# Binder chemistry at an arginine-rich helical site on a MarR family protein

## The chemical problem

The target was a MarR family protein from Micrococcales; proteins of this family are typically DNA-binding transcription regulators. The binder was a nanobody, a single antibody domain whose three loops (CDR1 to CDR3) usually do most of the recognition. All structures and binding outcomes described here were predicted from computed models of the two proteins together, and none was measured.

Target sequence: MSNREEHLLSVLRVAAEAQSQLESALRPLDLTVDGWRVLMTIRAAPGASMAEVIEALVIPASSATRVVDGLVDLGAVFRTPAPEDRRRVTLRLSAEGVRRLRRAQDVIRAIEPRDLGSPLPD

Starting nanobody sequence: QVQLQESGGGVVGPGGSLRLACAFSGRGASSHIMAWFRQTPGEERDFVAAIGGTGTAKSYGDFVEGRFTITRDNAKNTVNLQMNFLKPEDTADYYCAAIGSSRPGSNGVYWGQGTQVTVSS

Co-folded model of the target and the binder:
């Protein structure tokens, strides 16, 4: 097995472990990993479009729409017309969305780097 | 399967202290994130504190304001929440949770049955 193949397998393993830890950490908050990723994206860029969310998450458009719809139903995200083009829709966090992100951050801070699949000293 | 049992709840006056304990057991329990949540009737559970498996990573909800300390003793299989300077707003059921997966693709959160804390004014 080549060094390139070993590296790719390691990357895939680390990603799977991170995904699993995030799923578990967010579960007490009734928040999916993709839901959290959408909230993070909108916080970083208030007024993001659906196209910007899809690009940031690298997921199918139908999946992004479903995640955003779920967050709207929870009252965490709302859609507004863009100020300069009322046919263009932007996404913003509600106060509830900000609160849900704060709770997610609190639980995620307790995840240790080694539990994300990173090699540990010793 | 992780099993959790809380203790240490009770009634205390404002400014008082309580120490909650959570006894945990089960395969892999020492590697789980251990957390405390609290709940008042009609509301969602709210985050209080969390501690990673080795005890080095800790996190607290903003309302804690330095009043609570979470600690972990894996030799005794316990997690403790020292609560100082208690306020009537801290009145709630307090739940211990074990958060983590024993394998990739598995999502598990285990909850205790809760212990009541009442801060009477």

Residues are numbered sequentially along each chain, not by an antibody scheme.

The site is built mostly from helices and is crowded with arginines, among them R27, R99, R100, R102, R103 and R109. Between them lie small apolar patches (A25, P28, A110, I111) and a few acids (E17, E23, D106, E112, D115). A binder must therefore offer negative charge to the arginines, fit apolar groups into shallow patches, and satisfy the acids.

In the starting model, the binder's framework acids E44, D46 and D62 formed salt bridges with target R100, R103 and R102. Its F37, F47 and W111 covered apolar surface, CDR1 residue I33 lay against A110 and I111, and CDR2 residues T54 and T56 hydrogen-bonded to E112. In CDR3, I99 and V109 both met P28. Each round below is compared with the running best, which at first was this starting design.

## I51L + S59N

These two CDR2 substitutions were made together, and the predicted verdict on binding was strongly unfavorable. The running best was kept. In it, I51 only grazed target A110, while the S59 side chain hydrogen-bonded to the backbone of D106. With L51 and N59, the model no longer gave a trustworthy placement of the binder. Both changes were modest in size and polarity, so the contacts do not say which one did the harm.

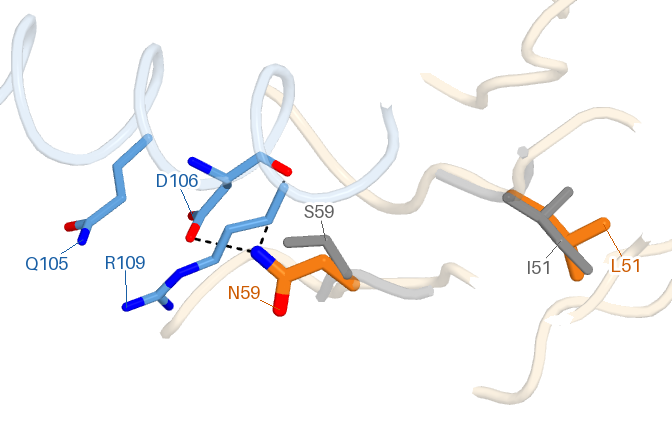
Close-up of S59N and I51L, with the old side chains in gray, the new ones in orange, and target residues Q105, D106 and R109 in blue. In every panel, a dashed line is a polar contact in that particular model; only those that persist from model to model count as bonds in the text.

## G52A

Carrying G52A in CDR2, the binder was predicted to be severely impaired relative to the running best, which stayed in place. G52 had lain at the edge of target A110 and E112, making only slight contact. A52 adds a single methyl group, yet the modeled placement became unreliable. A plausible inference is that there was little spare room here for even a small side chain.

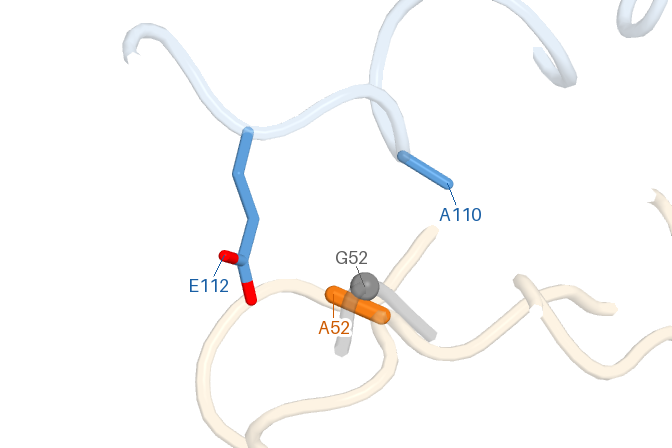
Close-up of G52A beside target residues A110 and E112.

## A57S

After A57S, also in CDR2, the binder was predicted to show a gain in affinity, and it became the new running best. A57 had rested against target A110, and S57 did the same. The new contact appeared elsewhere: the backbone of S102, in CDR3, now hydrogen-bonded to target S20. Serine is nearly as small as alanine, which probably let it keep the old contact. How it might have favored the distant one is not evident from the model.

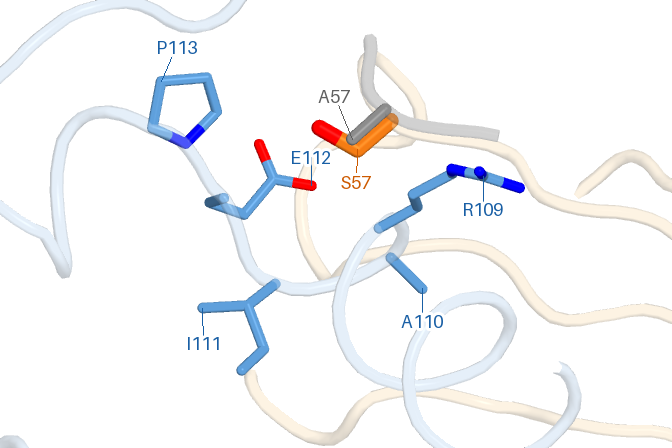
Close-up of A57S with target residues R109, A110, I111, E112 and P113.

## G100Q

I would call G100Q, in CDR3, a clear loser for binding the target, as far as the prediction goes; the loss was large and the substitution was not carried forward. G100 had made only a glancing contact with target S24. Q100 brought a long polar side chain, and the model lost confidence in how the binder sat. The likely reason is bulk at a position where the loop ran close to the target.

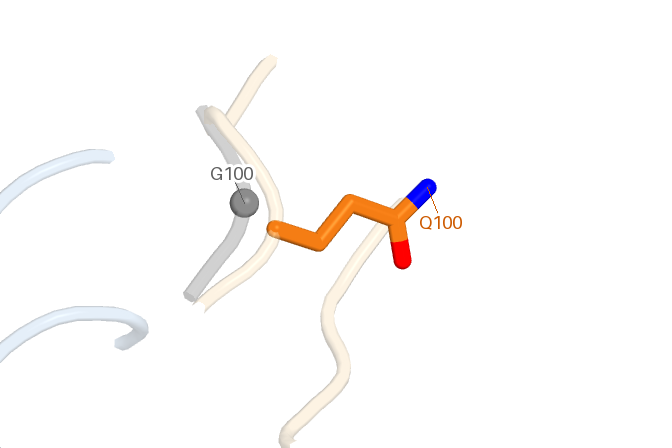
Close-up of G100Q, with no target residue near enough to be drawn.

## G55M

The modeled complex suggested that G55M, in CDR2, loosened binding relative to the running best, which was retained. G55 had skirted target E112, and M55 did no more than that. The hydrogen bond from the S102 backbone to target S20 disappeared. Methionine is large and apolar, so it probably had little to offer beside an acid.

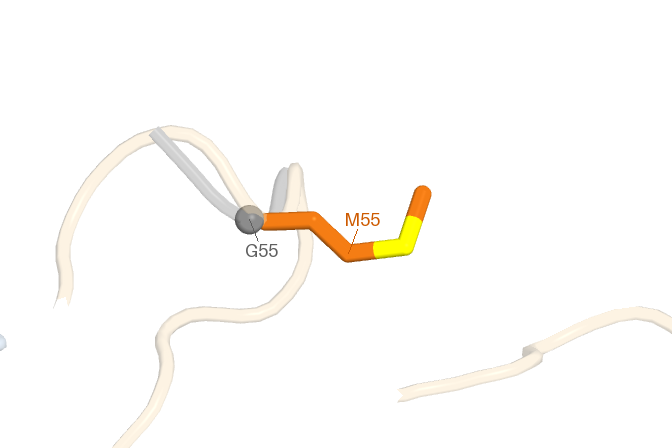
Close-up of G55M, with no target residue near enough to be drawn.

## G108N

For G108N, in CDR3, the predicted verdict was unfavorable by a wide margin, and the running best did not change. G108 had sat at the margin of target S24 and R27. N108 is larger and polar, and with it no dependable arrangement of the two proteins emerged. As an inference, this stretch of the loop had little tolerance for a side chain.

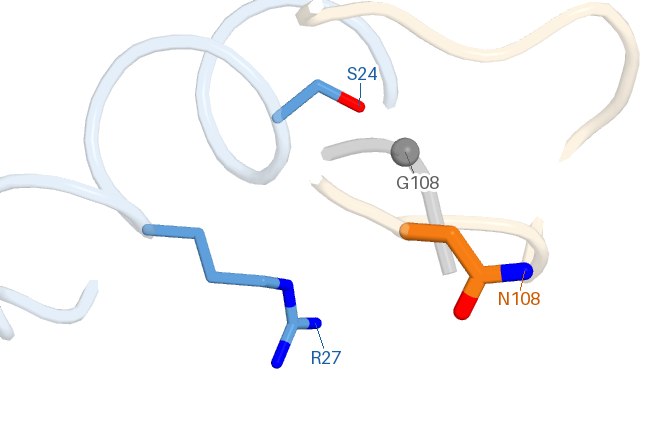
Close-up of G108N near target residues S24 and R27.

## I51W

Carrying I51W, the binder was predicted to be much impaired in binding compared with the running best, and the change was dropped. I51 had brushed target A110; W51 had no lasting contact with the target. The neighboring CDR2 contacts were reshuffled: T54 and T56 lost their side-chain hydrogen bonds to E112, while S57 gained hydrogen bonds to the same residue. Tryptophan is far bulkier than isoleucine and probably displaced the loop.

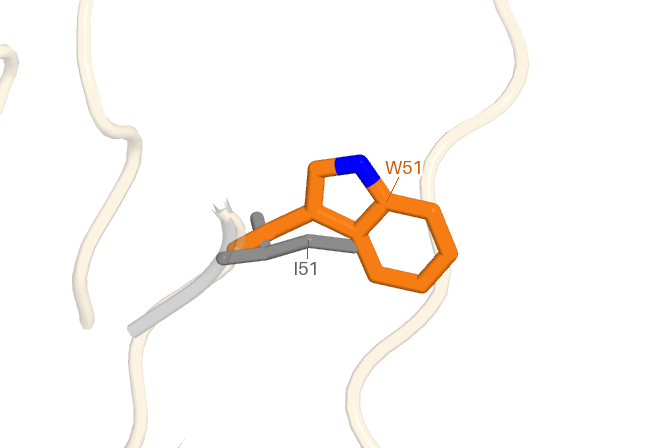
Close-up of I51W, with no target residue near enough to be drawn.

## I51L + V109A

After I51L in CDR2 and V109A in CDR3, the binder was predicted to show a large loss in affinity relative to the running best, which remained the reference. V109 had been in contact with target R27 and P28, and I51 had only touched A110. The double variant gave no reliable pose. Alanine offers less apolar surface than valine, which may have mattered, but I51L had also been present in the earlier failed pair, so neither change can be blamed alone.

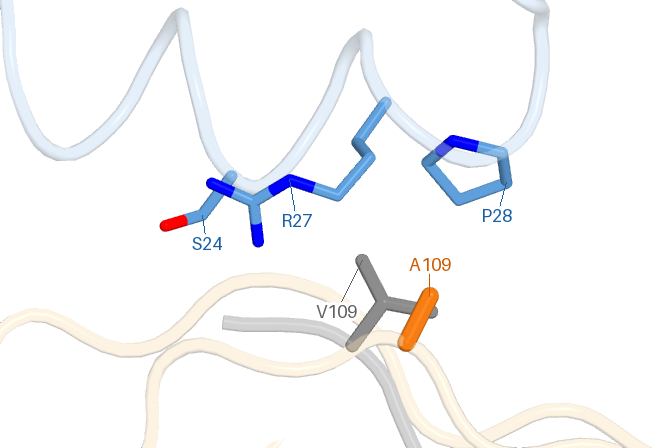
Close-up of V109A with target residues S24, R27 and P28.

## T54N

I would call T54N, in CDR2, a loser for binding the target by prediction, though not a drastic one; T54 was kept. The T54 side chain had hydrogen-bonded to target E112 and lain against it. N54 did both and added a backbone hydrogen bond to the same acid. The S102 backbone, however, lost its hydrogen bond to S20. The local contacts do not explain the drop, and the lost CDR3 contact is only a possible contributor.

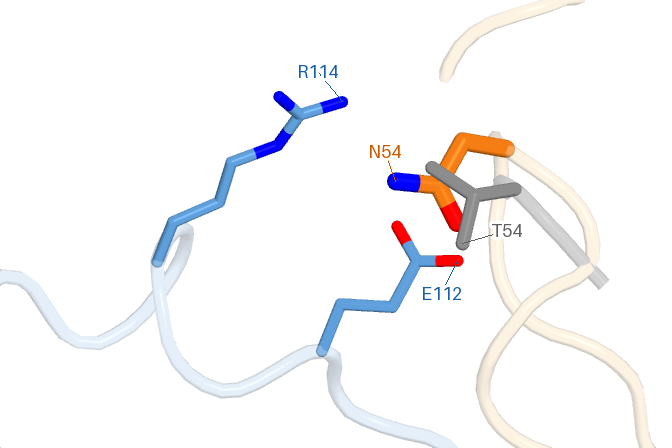
Close-up of T54N with target residues E112 and R114.

## I99H

The modeled complex suggested that I99H, in CDR3, greatly loosened binding compared with the running best, which carried on unaltered. I99 had been set against target S24 and P28. With H99, the binder's position could not be modeled with confidence. Histidine is more polar than isoleucine, so it was probably a poorer match for the apolar surface of P28.

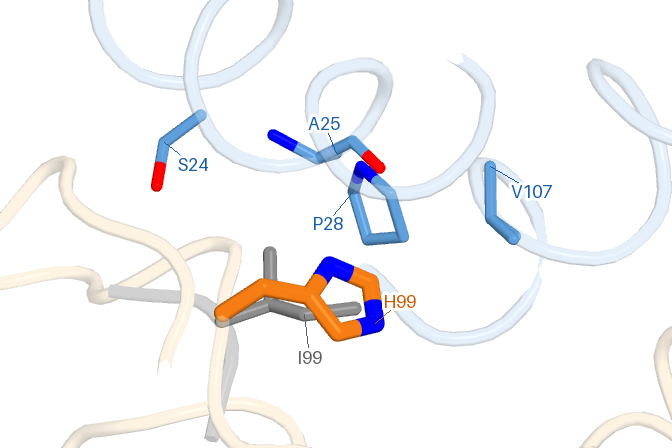
Close-up of I99H with target residues S24, A25, P28 and V107.

## H32F + I33M

With H32F and I33M introduced together in CDR1, the predicted verdict was favorable, and both entered the running best. H32 had no steady contact with the target, and neither did F32. I33 had lain against A110 and I111, and M33 kept both contacts. Methionine is apolar like isoleucine, which fits the unchanged contacts but does not account for the gain. The two effects were not separated.

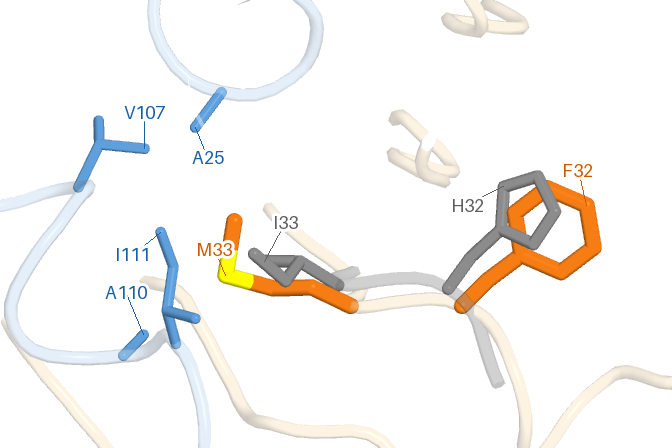
Close-up of I33M and H32F with target residues A25, V107, A110 and I111.

## S101R

Carrying S101R, in CDR3, the binder was predicted to be improved over the running best, and the substitution was kept. S101 had met only target Q21. R101 reached S20, Q21 and D115, and its side chain hydrogen-bonded to the D115 backbone. Nearby, the G100 backbone bonded to Q21, and S102 bonded to the S20 backbone and to E23. The probable advantage is length, together with a positive charge suited to an acidic neighbor.

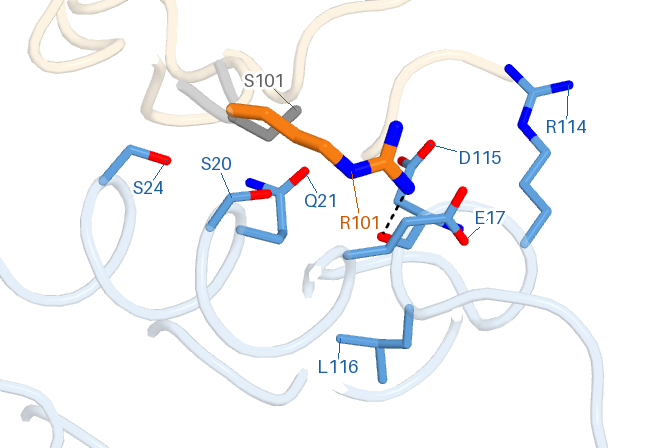
Close-up of S101R with target residues E17, S20, Q21, S24, R114, D115 and L116.

## N107P

After N107P, in CDR3, the binder was predicted to show affinity on a par with the running best, and N107 was retained. N107 had packed against target R27; P107 instead formed a backbone hydrogen bond to that arginine. One contact with R27 replaced another, which is consistent with the even result.

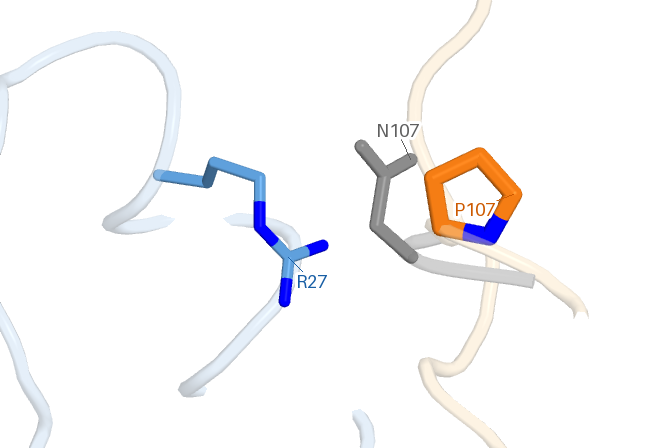
Close-up of N107P with target residue R27.

## G53S

I would call G53S, in CDR2, neutral for binding the target on the prediction, and it was not adopted. The G53 backbone had hydrogen-bonded to E112, whereas the S53 side chain bonded to D115. R101 meanwhile lost its packing against D115. Gain and loss may have roughly cancelled.

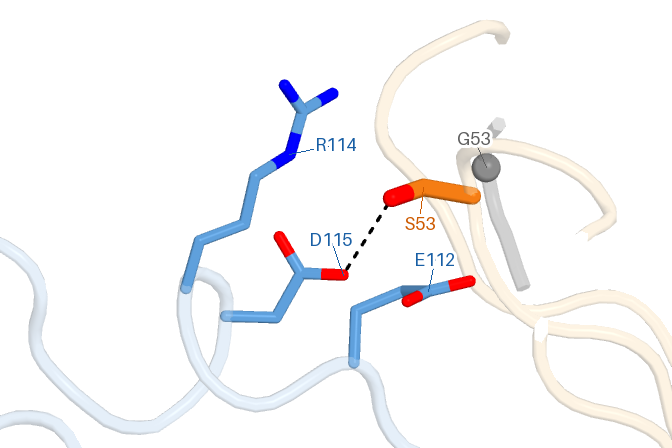
Close-up of G53S with target residues E112, R114 and D115.

## S102F + V109F

The modeled complex suggested that these two CDR3 substitutions together loosened binding relative to the running best, which was left as it was. S102 had hydrogen-bonded to E23; F102 could not, and lay against E23, S24 and R27 instead, keeping a backbone bond to S20. V109 had touched S24, R27 and P28, but F109 kept only P28. Binder D62 also came near target D106, a like-charge clash. Losing a polar partner for E23 is a reasonable suspect, but the pair hides each residue's share.

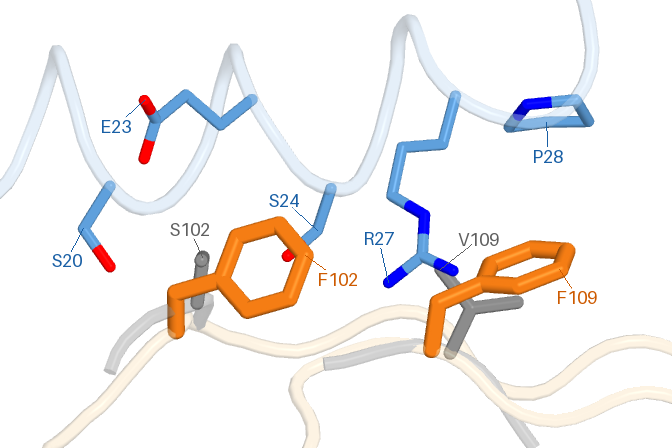
Close-up of S102F and V109F with target residues S20, E23, S24, R27 and P28.

## M34I

For M34I, in CDR1, the predicted verdict was neutral, and M34 stayed. Neither side chain made a steady contact with the target. Both are apolar and of similar size, so an even result is unsurprising.

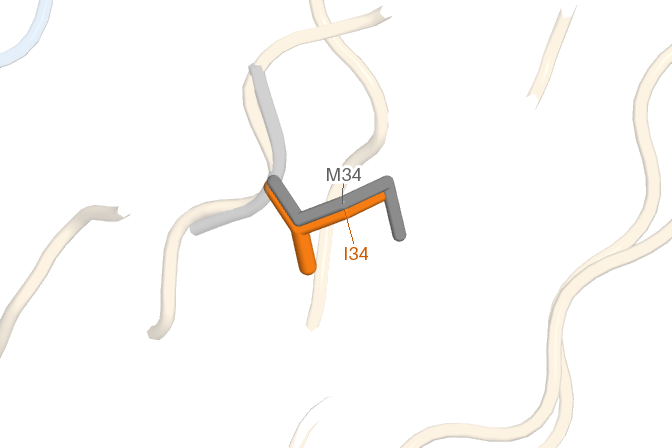
Close-up of M34I, with no target residue near enough to be drawn.

## K58T

Carrying K58T, in CDR2, the binder was predicted to be unchanged in binding relative to the running best, and K58 was retained. Neither K58 nor T58 held a contact with the target. Elsewhere E44 gained a salt bridge with R99, and S59 a hydrogen bond to R109, yet these brought no predicted benefit.

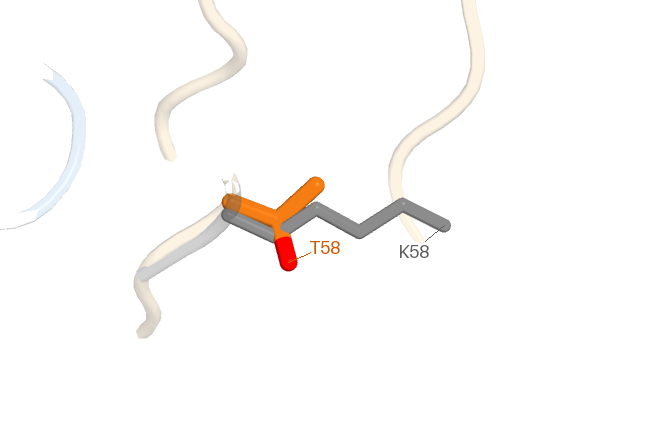
Close-up of K58T, with no target residue near enough to be drawn.

## S59R + R101K

After S59R in CDR2 and R101K in CDR3, the binder was predicted to show parity with the running best, and neither change was adopted. S59 had bonded to the D106 backbone and packed against R109; R59 lost that bond but packed on D106, R109 and A110. K101 kept the contacts of R101 and added a salt bridge with E17. D62 again came close to D106. Lysine shares arginine's length and positive charge, which probably preserved its role.

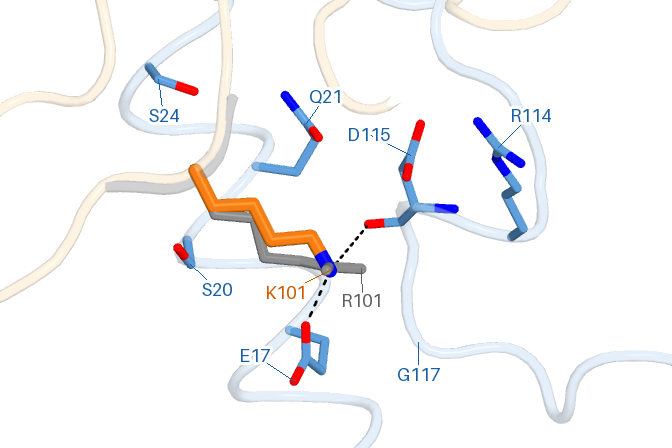
Close-up of R101K with target residues E17, S20, Q21, S24, R114, D115 and G117.

## The best design

The overall best was the design carrying H32F, I33M, A57S and S101R, predicted to bind far better than the start. Confidence in its modeled interface was moderate.

Final nanobody sequence: QVQLQESGGGVVGPGGSLRLACAFSGRGASSFMMAWFRQTPGEERDFVAAIGGTGTSKSYGDFVEGRFTITRDNAKNTVNLQMNFLKPEDTADYYCAAIGRSRPGSNGVYWGQGTQVTVSS

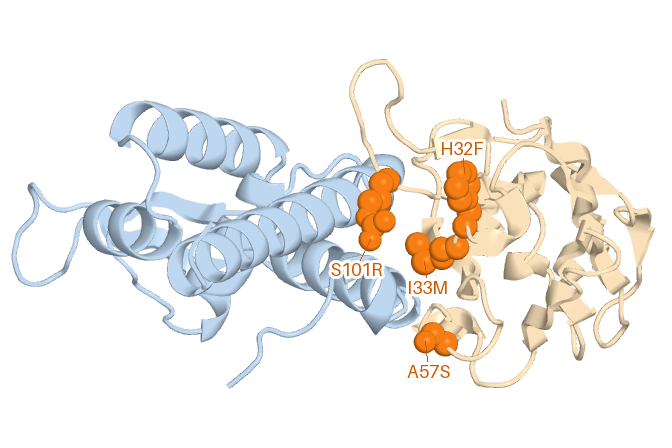
The whole final complex, with the target in pale blue, the binder in pale orange, and the side chains that differ from the start as orange spheres.

## What this target wants from a binder

The predictions favor a long, positively charged side chain at position 101, where arginine reached S20, Q21 and D115; lysine held the same contacts, though it was tried only alongside S59R. At position 102, they favor a small polar residue that can bond to E23, with the caution that phenylalanine there was tested only together with V109F.

Position 99 favors an apolar side chain against S24 and its surroundings, since histidine was strongly disfavored. Valine at 109 is the safest choice, although its replacements always came in pairs. At 33, methionine kept the apolar contact with A110 and I111, but its gain is shared with H32F. Serine suited position 57, and threonine at 54 was preferred to asparagine beside E112.

Isoleucine at 51 is best left alone: tryptophan was strongly disfavored, and leucine appeared only in failed pairs. The glycines at 52, 55, 100 and 108 should not be given the larger side chains tried here, whereas G53 tolerated serine. Positions 34, 58 and 107 accepted the changes tested without predicted gain.

The framework acids E44, D46 and D62 answered the target's arginines throughout the final model, and F37, F47 and W111 covered its apolar surface. None of these was varied, so their importance is inferred from contacts alone. D62 should also be kept clear of D106, where like charges would repel.